Tuning a nanobody against dynein light chain

The starting design is a 118-residue nanobody (VHH) that lies along a strand and a helix of its target, dynein light chain.

Target sequence: MAEDLKVVIKSVDMGEEMQSEAIEVTTQAVKQSVQEKDMAAHIKREFDKKYQPTWHCIVGKSFGSYVTHETKHFIYFYIGNLAVLLFKSG

Starting nanobody: QVQLQESGGGLVQAGGSLRLSCAGSGRLPDDLRVAWFRQAPGKEREFVSSITLEGKLLVYRDSVKGRFTIARDNAANAVYLQMNSLKPEDTAVYYCAARELGSRYYYWGQGTQVTVSS

Numbering runs sequentially along each chain and follows no antibody scheme. Target residues are always marked "target"; all others belong to the nanobody. Every structure and outcome here is a computed prediction, with no experimental measurement behind it.

The nanobody's CDR2 loop and the framework after it pair with the target strand, using backbone hydrogen bonds from K56, L58, Y60 and D62 to target L5, V7 and I9. F47, L57 and V59 add nonpolar packing. The acidic face of the target helix meets R33 of CDR1, framework residues F37 and R45, and R99, Y105 and Y106 of CDR3.

Each candidate is made from the current lead, the best design so far, and compared with it. Its swaps carry forward only if it takes the lead.

Candidate 1. Should G55A+R99N be considered a predicted downgrade from the starting design? Result: yes, a large downgrade. G55 in CDR2 only grazes target D4, whereas R99 hydrogen-bonds to target S20 and forms salt bridges with target E21 and E24. The candidate cannot be placed reliably on the target. Trading a long, positive side chain for a short, neutral one is a plausible cause, though G55A may contribute.

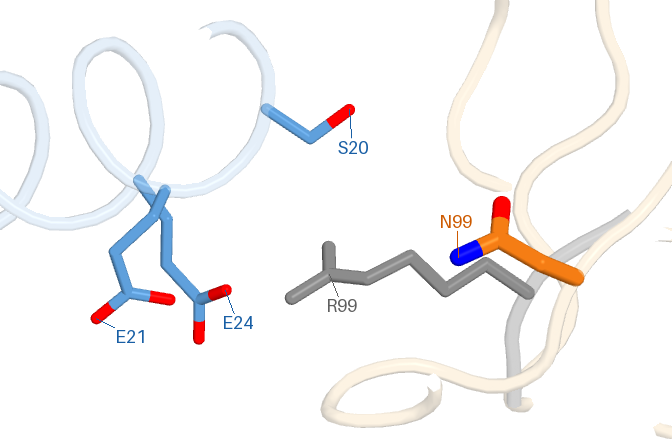
R99N beside target S20, E21 and E24, with the old side chain gray, the new one orange and target residues blue. Dashes in these pictures mark polar contacts in a single prediction; the description keeps to bonds found in a majority of the models.

Candidate 2. Is predicted binding preserved, improved or reduced following R33E? Result: improved. R33 packs against target E24 and forms a salt bridge with it; E33 instead hydrogen-bonds to target S20. In the framework, F47 gains packing against target Q19 and W108 against target E16. A better fit along the helix may outweigh the lost charge pair. This candidate becomes the current lead.

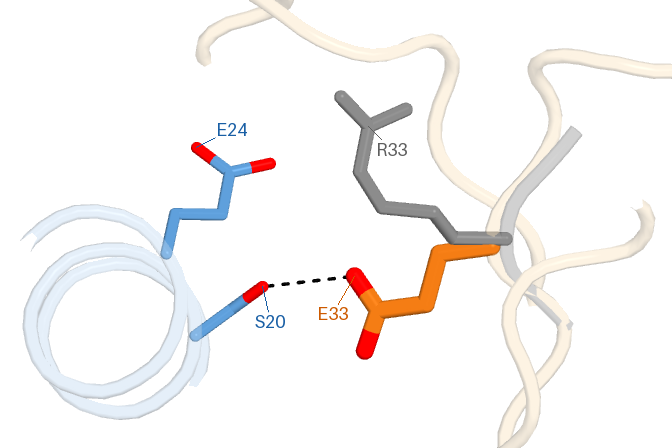
R33E with target S20 and E24.

Candidate 3. Does E33H+Y106H lose or gain affinity relative to the current lead? Result: it is predicted to lose affinity. H33 trades the hydrogen bond to target S20 for a hydrogen bond and packing with target E24. Y106 rests against target E16 and E17, with a backbone hydrogen bond to the latter, but H106 holds no lasting contact. R104 picks up target E17, while the recent F47 and W108 contacts vanish, as does R99's bond to target S20. Either swap could be responsible.

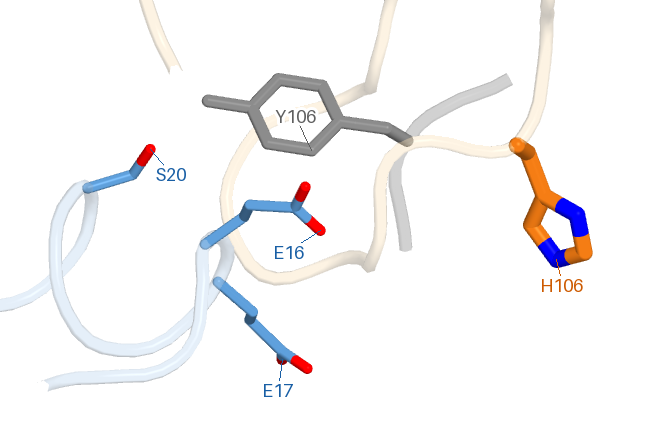
Y106H with target E16, E17 and S20.

Candidate 4. Briefly: E33L+R99T and binding? Result: the pair severely impairs predicted binding. In the lead, both residues hydrogen-bond to target S20, and R99 pairs with target E24. No dependable arrangement emerges for the candidate. Leucine's side chain cannot hydrogen-bond and threonine lacks arginine's reach and charge, so this polar patch probably loses its partners.

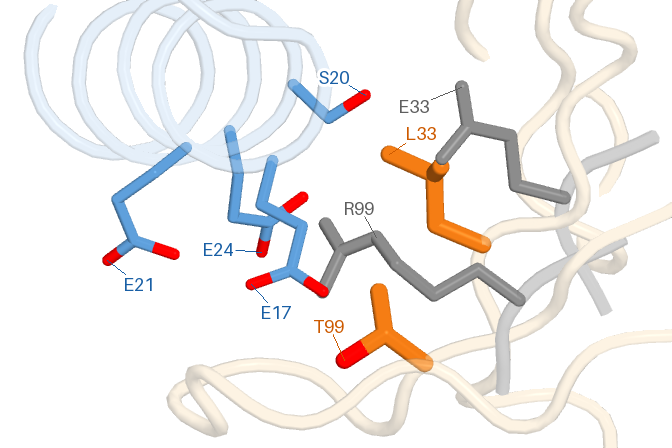
E33L+R99T with target E17, S20, E21 and E24.

Candidate 5. Is V59T+G102Y a stronger binder than the current lead? Result: no, it is predicted to be far weaker. V59 nestles among target V7, I9 and I23, while G102 in CDR3 just brushes target E24. The candidate's placement is uncertain. Threonine may bury a hydroxyl in a nonpolar cluster, or tyrosine may crowd the loop.

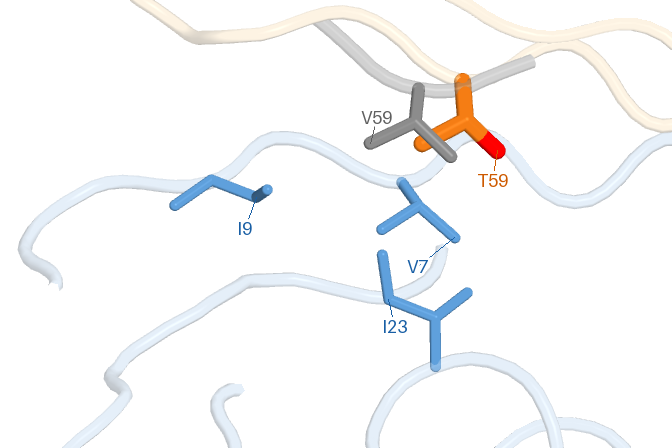
V59T with target V7, I9 and I23.

Candidate 6. How does binding shift, if at all, with R99I+Y106N? Result: predicted binding shifts sharply downward. Two CDR3 contacts with the helix are replaced together: R99 at target S20 and E24, and Y106 at target E16 and E17. No trustworthy complex results, so blaming the missing charge and aromatic ring remains an inference.

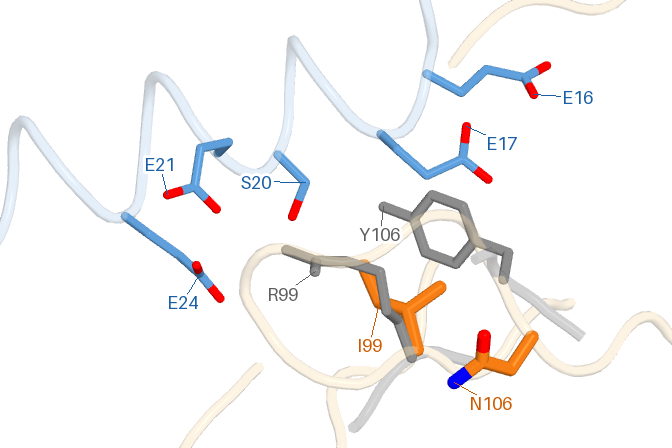
R99I+Y106N laid onto the earlier design's pose, with target E16, E17, S20, E21 and E24.

Candidate 7. Should L58H count as a downgrade from the current lead? Result: no, the prediction is essentially a lateral move. Both leucine and histidine pack against target D4 and keep the backbone hydrogen bonds to target L5 and V7. This CDR2 position appears to work largely through its main chain. The lead keeps L58.

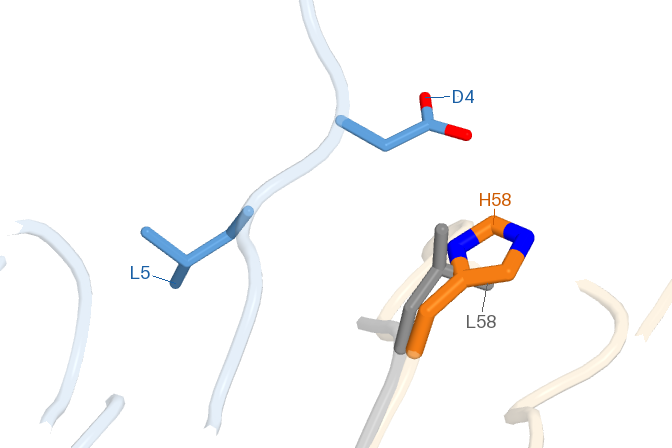
L58H with target D4 and L5.

Candidate 8. Following G55E+K56R, is modelled binding preserved, improved or reduced? Result: improved. Where G55 scarcely reaches target D4, E55 forms a salt bridge with target K31. R56 retains the backbone bond to target L5 and adds packing and a salt bridge with target D4. Complementary charges may explain the gain, though neither swap can take sole credit. Both join R33E in the current lead.

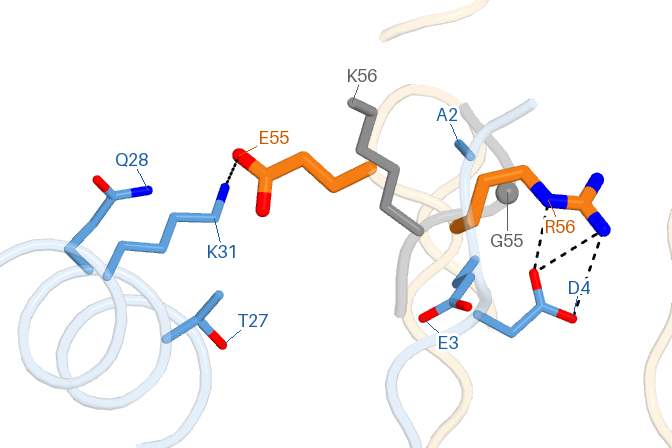
G55E+K56R with nearby target residues, including D4 and K31.

Candidate 9. Does L57F+V59F lose or gain affinity against the current lead? Result: it loses heavily in predicted affinity. L57 leans on target L5, and V59 on target V7, I9 and I23. With two phenylalanines, the nanobody finds no convincing position. The rings are nonpolar, as this surface is, but may be too bulky to let the strands pair.

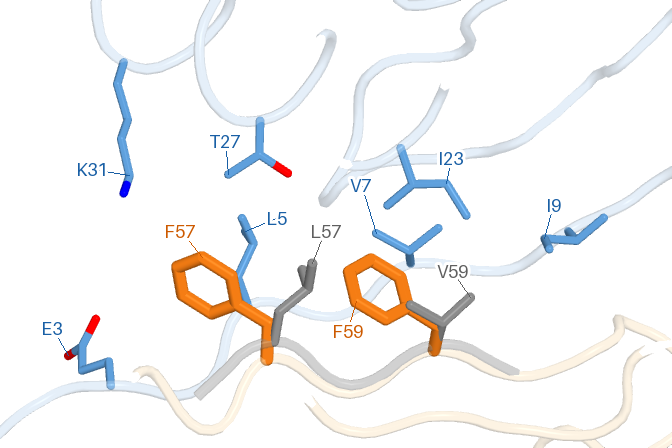
L57F+V59F overlaid on the earlier design's pose, with target residues including L5, V7, I9 and I23.

Candidate 10. In short: R56P+Y106D and binding? Result: the pair impairs computed binding. Proline, which has no backbone NH, loses the bond to target L5 and the salt bridge to target D4. D106 gives up tyrosine's hold on target E16 and E17, perhaps through charge repulsion. L57, R104 and Y105 gain contacts, but E33 and R99 both release target S20, and R99 loses a salt bridge to target E21.

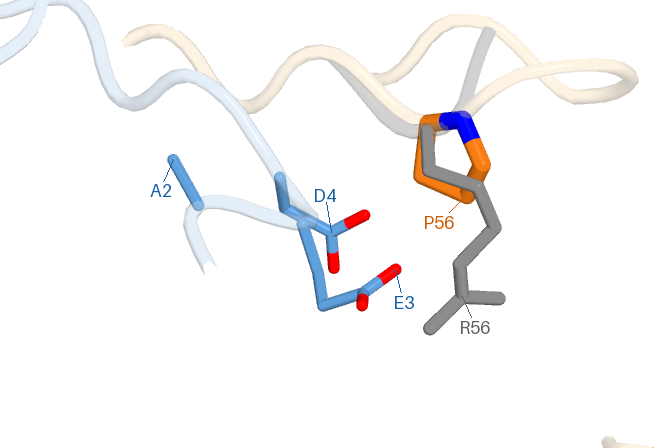
R56P with target A2, E3 and D4.

Candidate 11. Is L101Y+Y106V expected to bind more strongly than the current lead? Result: no, more weakly. In CDR3, Y101 packs against target E24, which leucine hardly reaches, but V106 loses target E16 and E17. R104 and Y105 gain helix contacts while R99 parts from target S20 and E21. The new contacts apparently do not make up for the old ones.

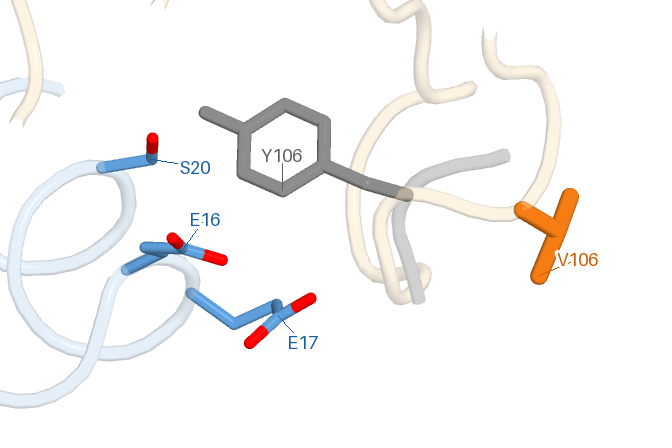
Y106V with target E16, E17 and S20.

Candidate 12. Which way, if any, does Y105K+Y106W shift binding? Result: far downward, by prediction. Position 105 loses only a faint touch on target E17, but W106 merely skims target E16 and S20, without tyrosine's packing or backbone bond. The E33 and R99 bonds to target S20 disappear, as does R99's bridge to target E21. An aromatic ring at 106 may not be enough without the matching shape.

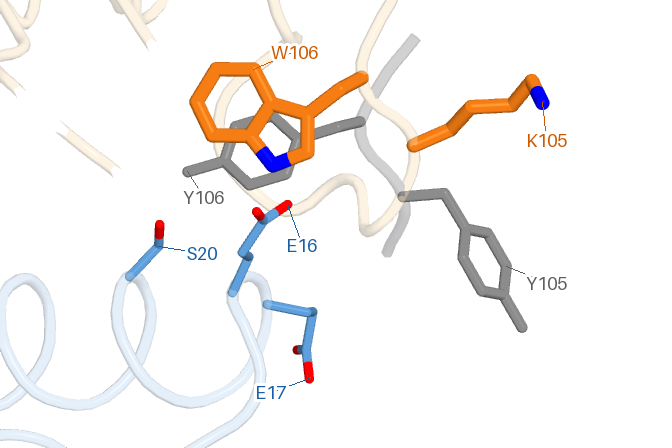
Y105K+Y106W with target E16, E17 and S20.

Candidate 13. Is L53E+R104K a downgrade from the current lead? Result: no, a predicted upgrade. Position 53 in CDR2 has no persistent target contact before or after, and position 104 in CDR3 only grazes target E17 either way. Elsewhere, R56 now packs against target A2 and W108 against target E16. The swapped residues' own contacts do not explain the gain. Both swaps enter the current lead.

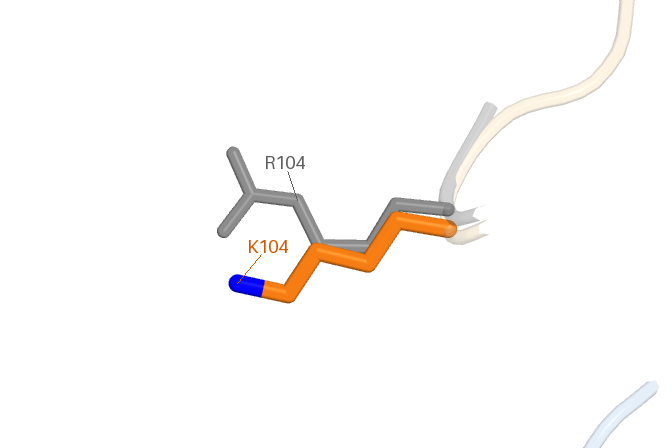
R104K, with no target residue close enough to draw.

Candidate 14. Does R56Y+R99G leave predicted binding preserved, improved or reduced? Result: greatly reduced. In the lead, R56 contacts target A2 and bonds through its backbone to target L5, while R99 engages target S20 and E21. The candidate has no reliable docking position. Glycine removes the side chain at 99 and may loosen CDR3, although a cost from Y56 cannot be excluded.

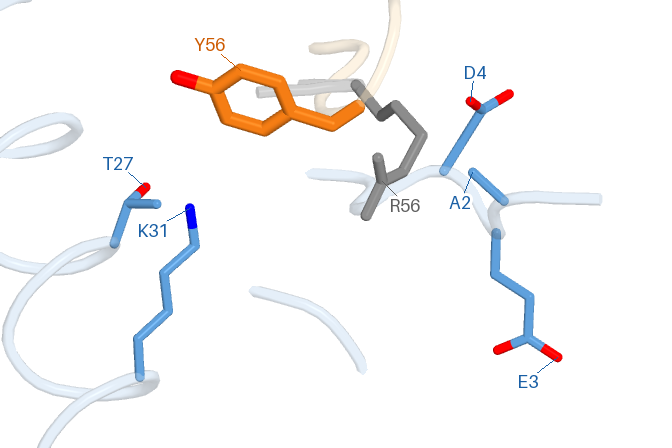
R56Y placed on the earlier design's pose, with target A2, E3, D4, T27 and K31.

Candidate 15. Does R56K lose or gain affinity relative to the current lead? Result: neither gain nor loss is predicted. Lysine keeps the backbone bond to target L5 and replaces packing against target A2 with a hydrogen bond to that residue's backbone. Either long, positive side chain seems adequate in this setting. R56 stays.

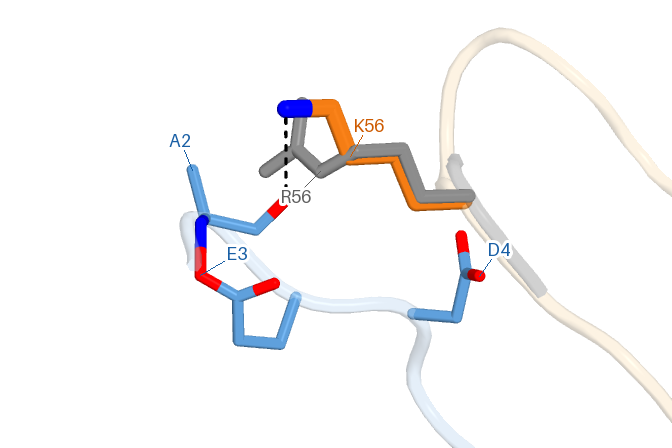
R56K with target A2, E3 and D4.

Candidate 16. Briefly: E55L+Y105K and binding? Result: essentially no predicted effect. In this lead, E55 sits near the like charge of target E24; L55 removes that pairing and makes a backbone hydrogen bond with target K31. K105, like tyrosine, only brushes target E17. R56 gains packing with target E3 and G102 a backbone bond to target E24, without evident net benefit. The lead is unchanged.

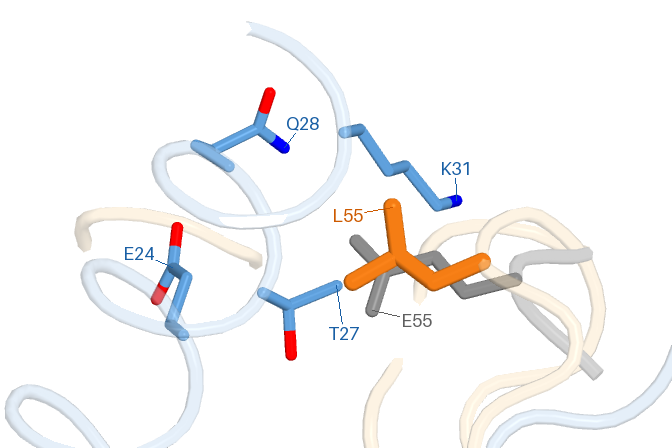
E55L with target E24, T27, Q28 and K31.

Candidate 17. Is L57M a stronger binder than the current lead? Result: no, it is modelled as weaker. L57 packs against target L5 and I23; methionine keeps both and also reaches target V7. The contacts alone do not explain the decline. Branched leucine may fit better, or flexible methionine may cost more to hold in place.

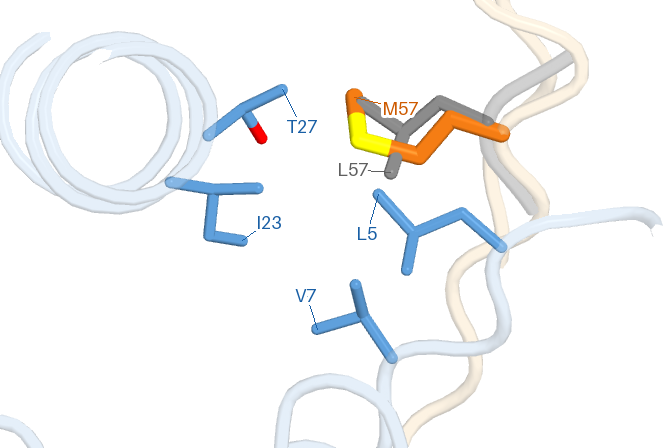
L57M with target L5, V7, I23 and T27.

Candidate 18. How, if at all, does L58K+Y106I shift binding? Result: computed binding shifts steeply downward. K58 keeps the strand pairing but loses packing against target D4. I106 retains none of tyrosine's contacts with target E16, E17 and S20. Other CDR3 residues gain some packing, yet the framework loses E44's salt bridge to target K72, F47's contact with target Q19 and W108's with target E16, suggesting a wider disturbance.

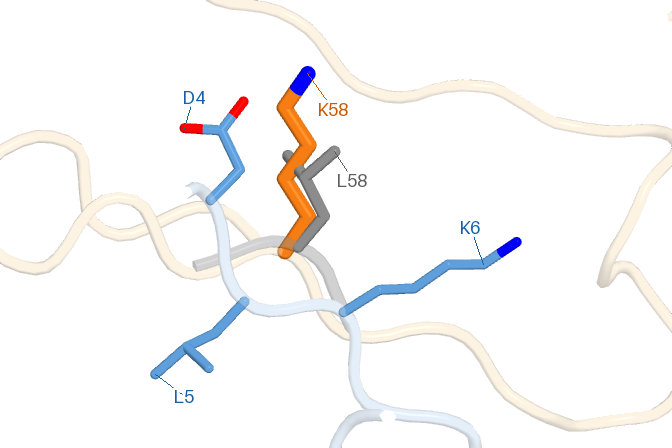
L58K with target D4, L5 and K6.

Candidate 19. Should L57E+L58R be considered a downgrade from the current lead? Result: yes, a large predicted downgrade. L57 covers target L5 and I23, while L58 contacts target D4 and pairs with the target strand. The candidate cannot be positioned with confidence. A charge at 57 would face nonpolar side chains, a likely penalty, though R58 may share the blame.

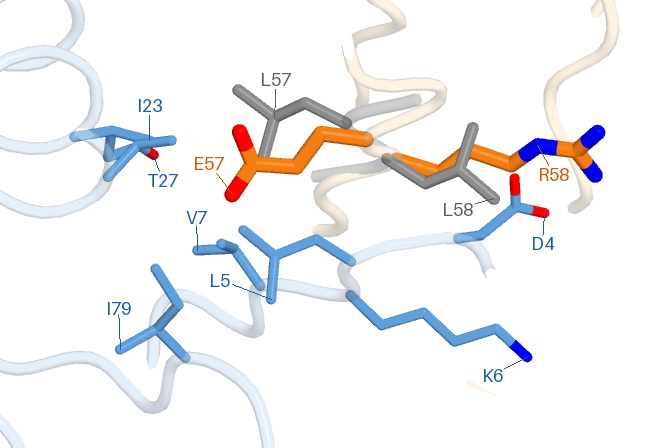
L57E+L58R laid onto the earlier design's pose, with target residues including D4, L5, V7 and I23.

The best design overall is candidate 13, which carries R33E+L53E+G55E+K56R+R104K. It is predicted to bind far better than the starting design, and its interface is modelled with confidence.

Final nanobody: QVQLQESGGGLVQAGGSLRLSCAGSGRLPDDLEVAWFRQAPGKEREFVSSITEEERLLVYRDSVKGRFTIARDNAANAVYLQMNSLKPEDTAVYYCAARELGSKYYYWGQGTQVTVSS

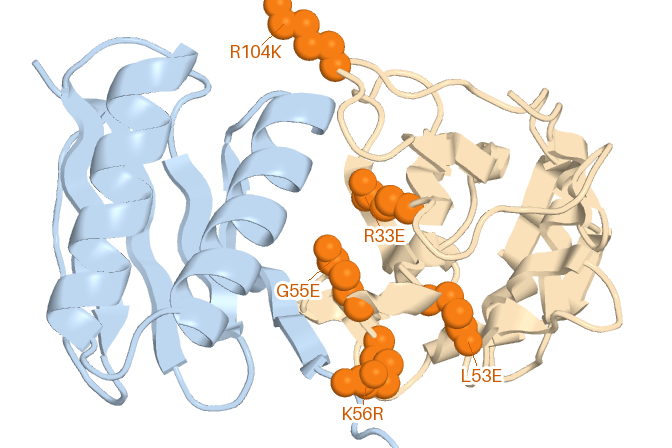
The final complex, with the target pale blue, the nanobody pale orange and side chains that differ from the start as orange spheres.

Along the target strand, the predictions favor intact backbone pairing at nanobody positions 56, 58, 60 and 62, supported by branched, nonpolar L57 and V59. Even methionine at 57 fares worse, and candidates with polar, charged or aromatic replacements in this cluster fare far worse. Position 58 accepts leucine or histidine, and 56 accepts arginine or lysine. Framework packing from F37, F47, K65 and W108 and salt bridges from E44, R45 and D62 complete the modelled surface, though no swap tests them.

Along the target helix, the predictions favor glutamate over arginine at 33, a long, positive arginine at 99 and tyrosine at 106, all converging on target S20. Every candidate that replaces R99 or Y106 falls behind, although each also carries a second swap. Positions 55 and 105 look more forgiving. The predicted preference, then, is to keep R99 and Y106, avoid added bulk or polarity at 57 and 59, and avoid assuming that an acidic helix wants a positive residue at every facing position.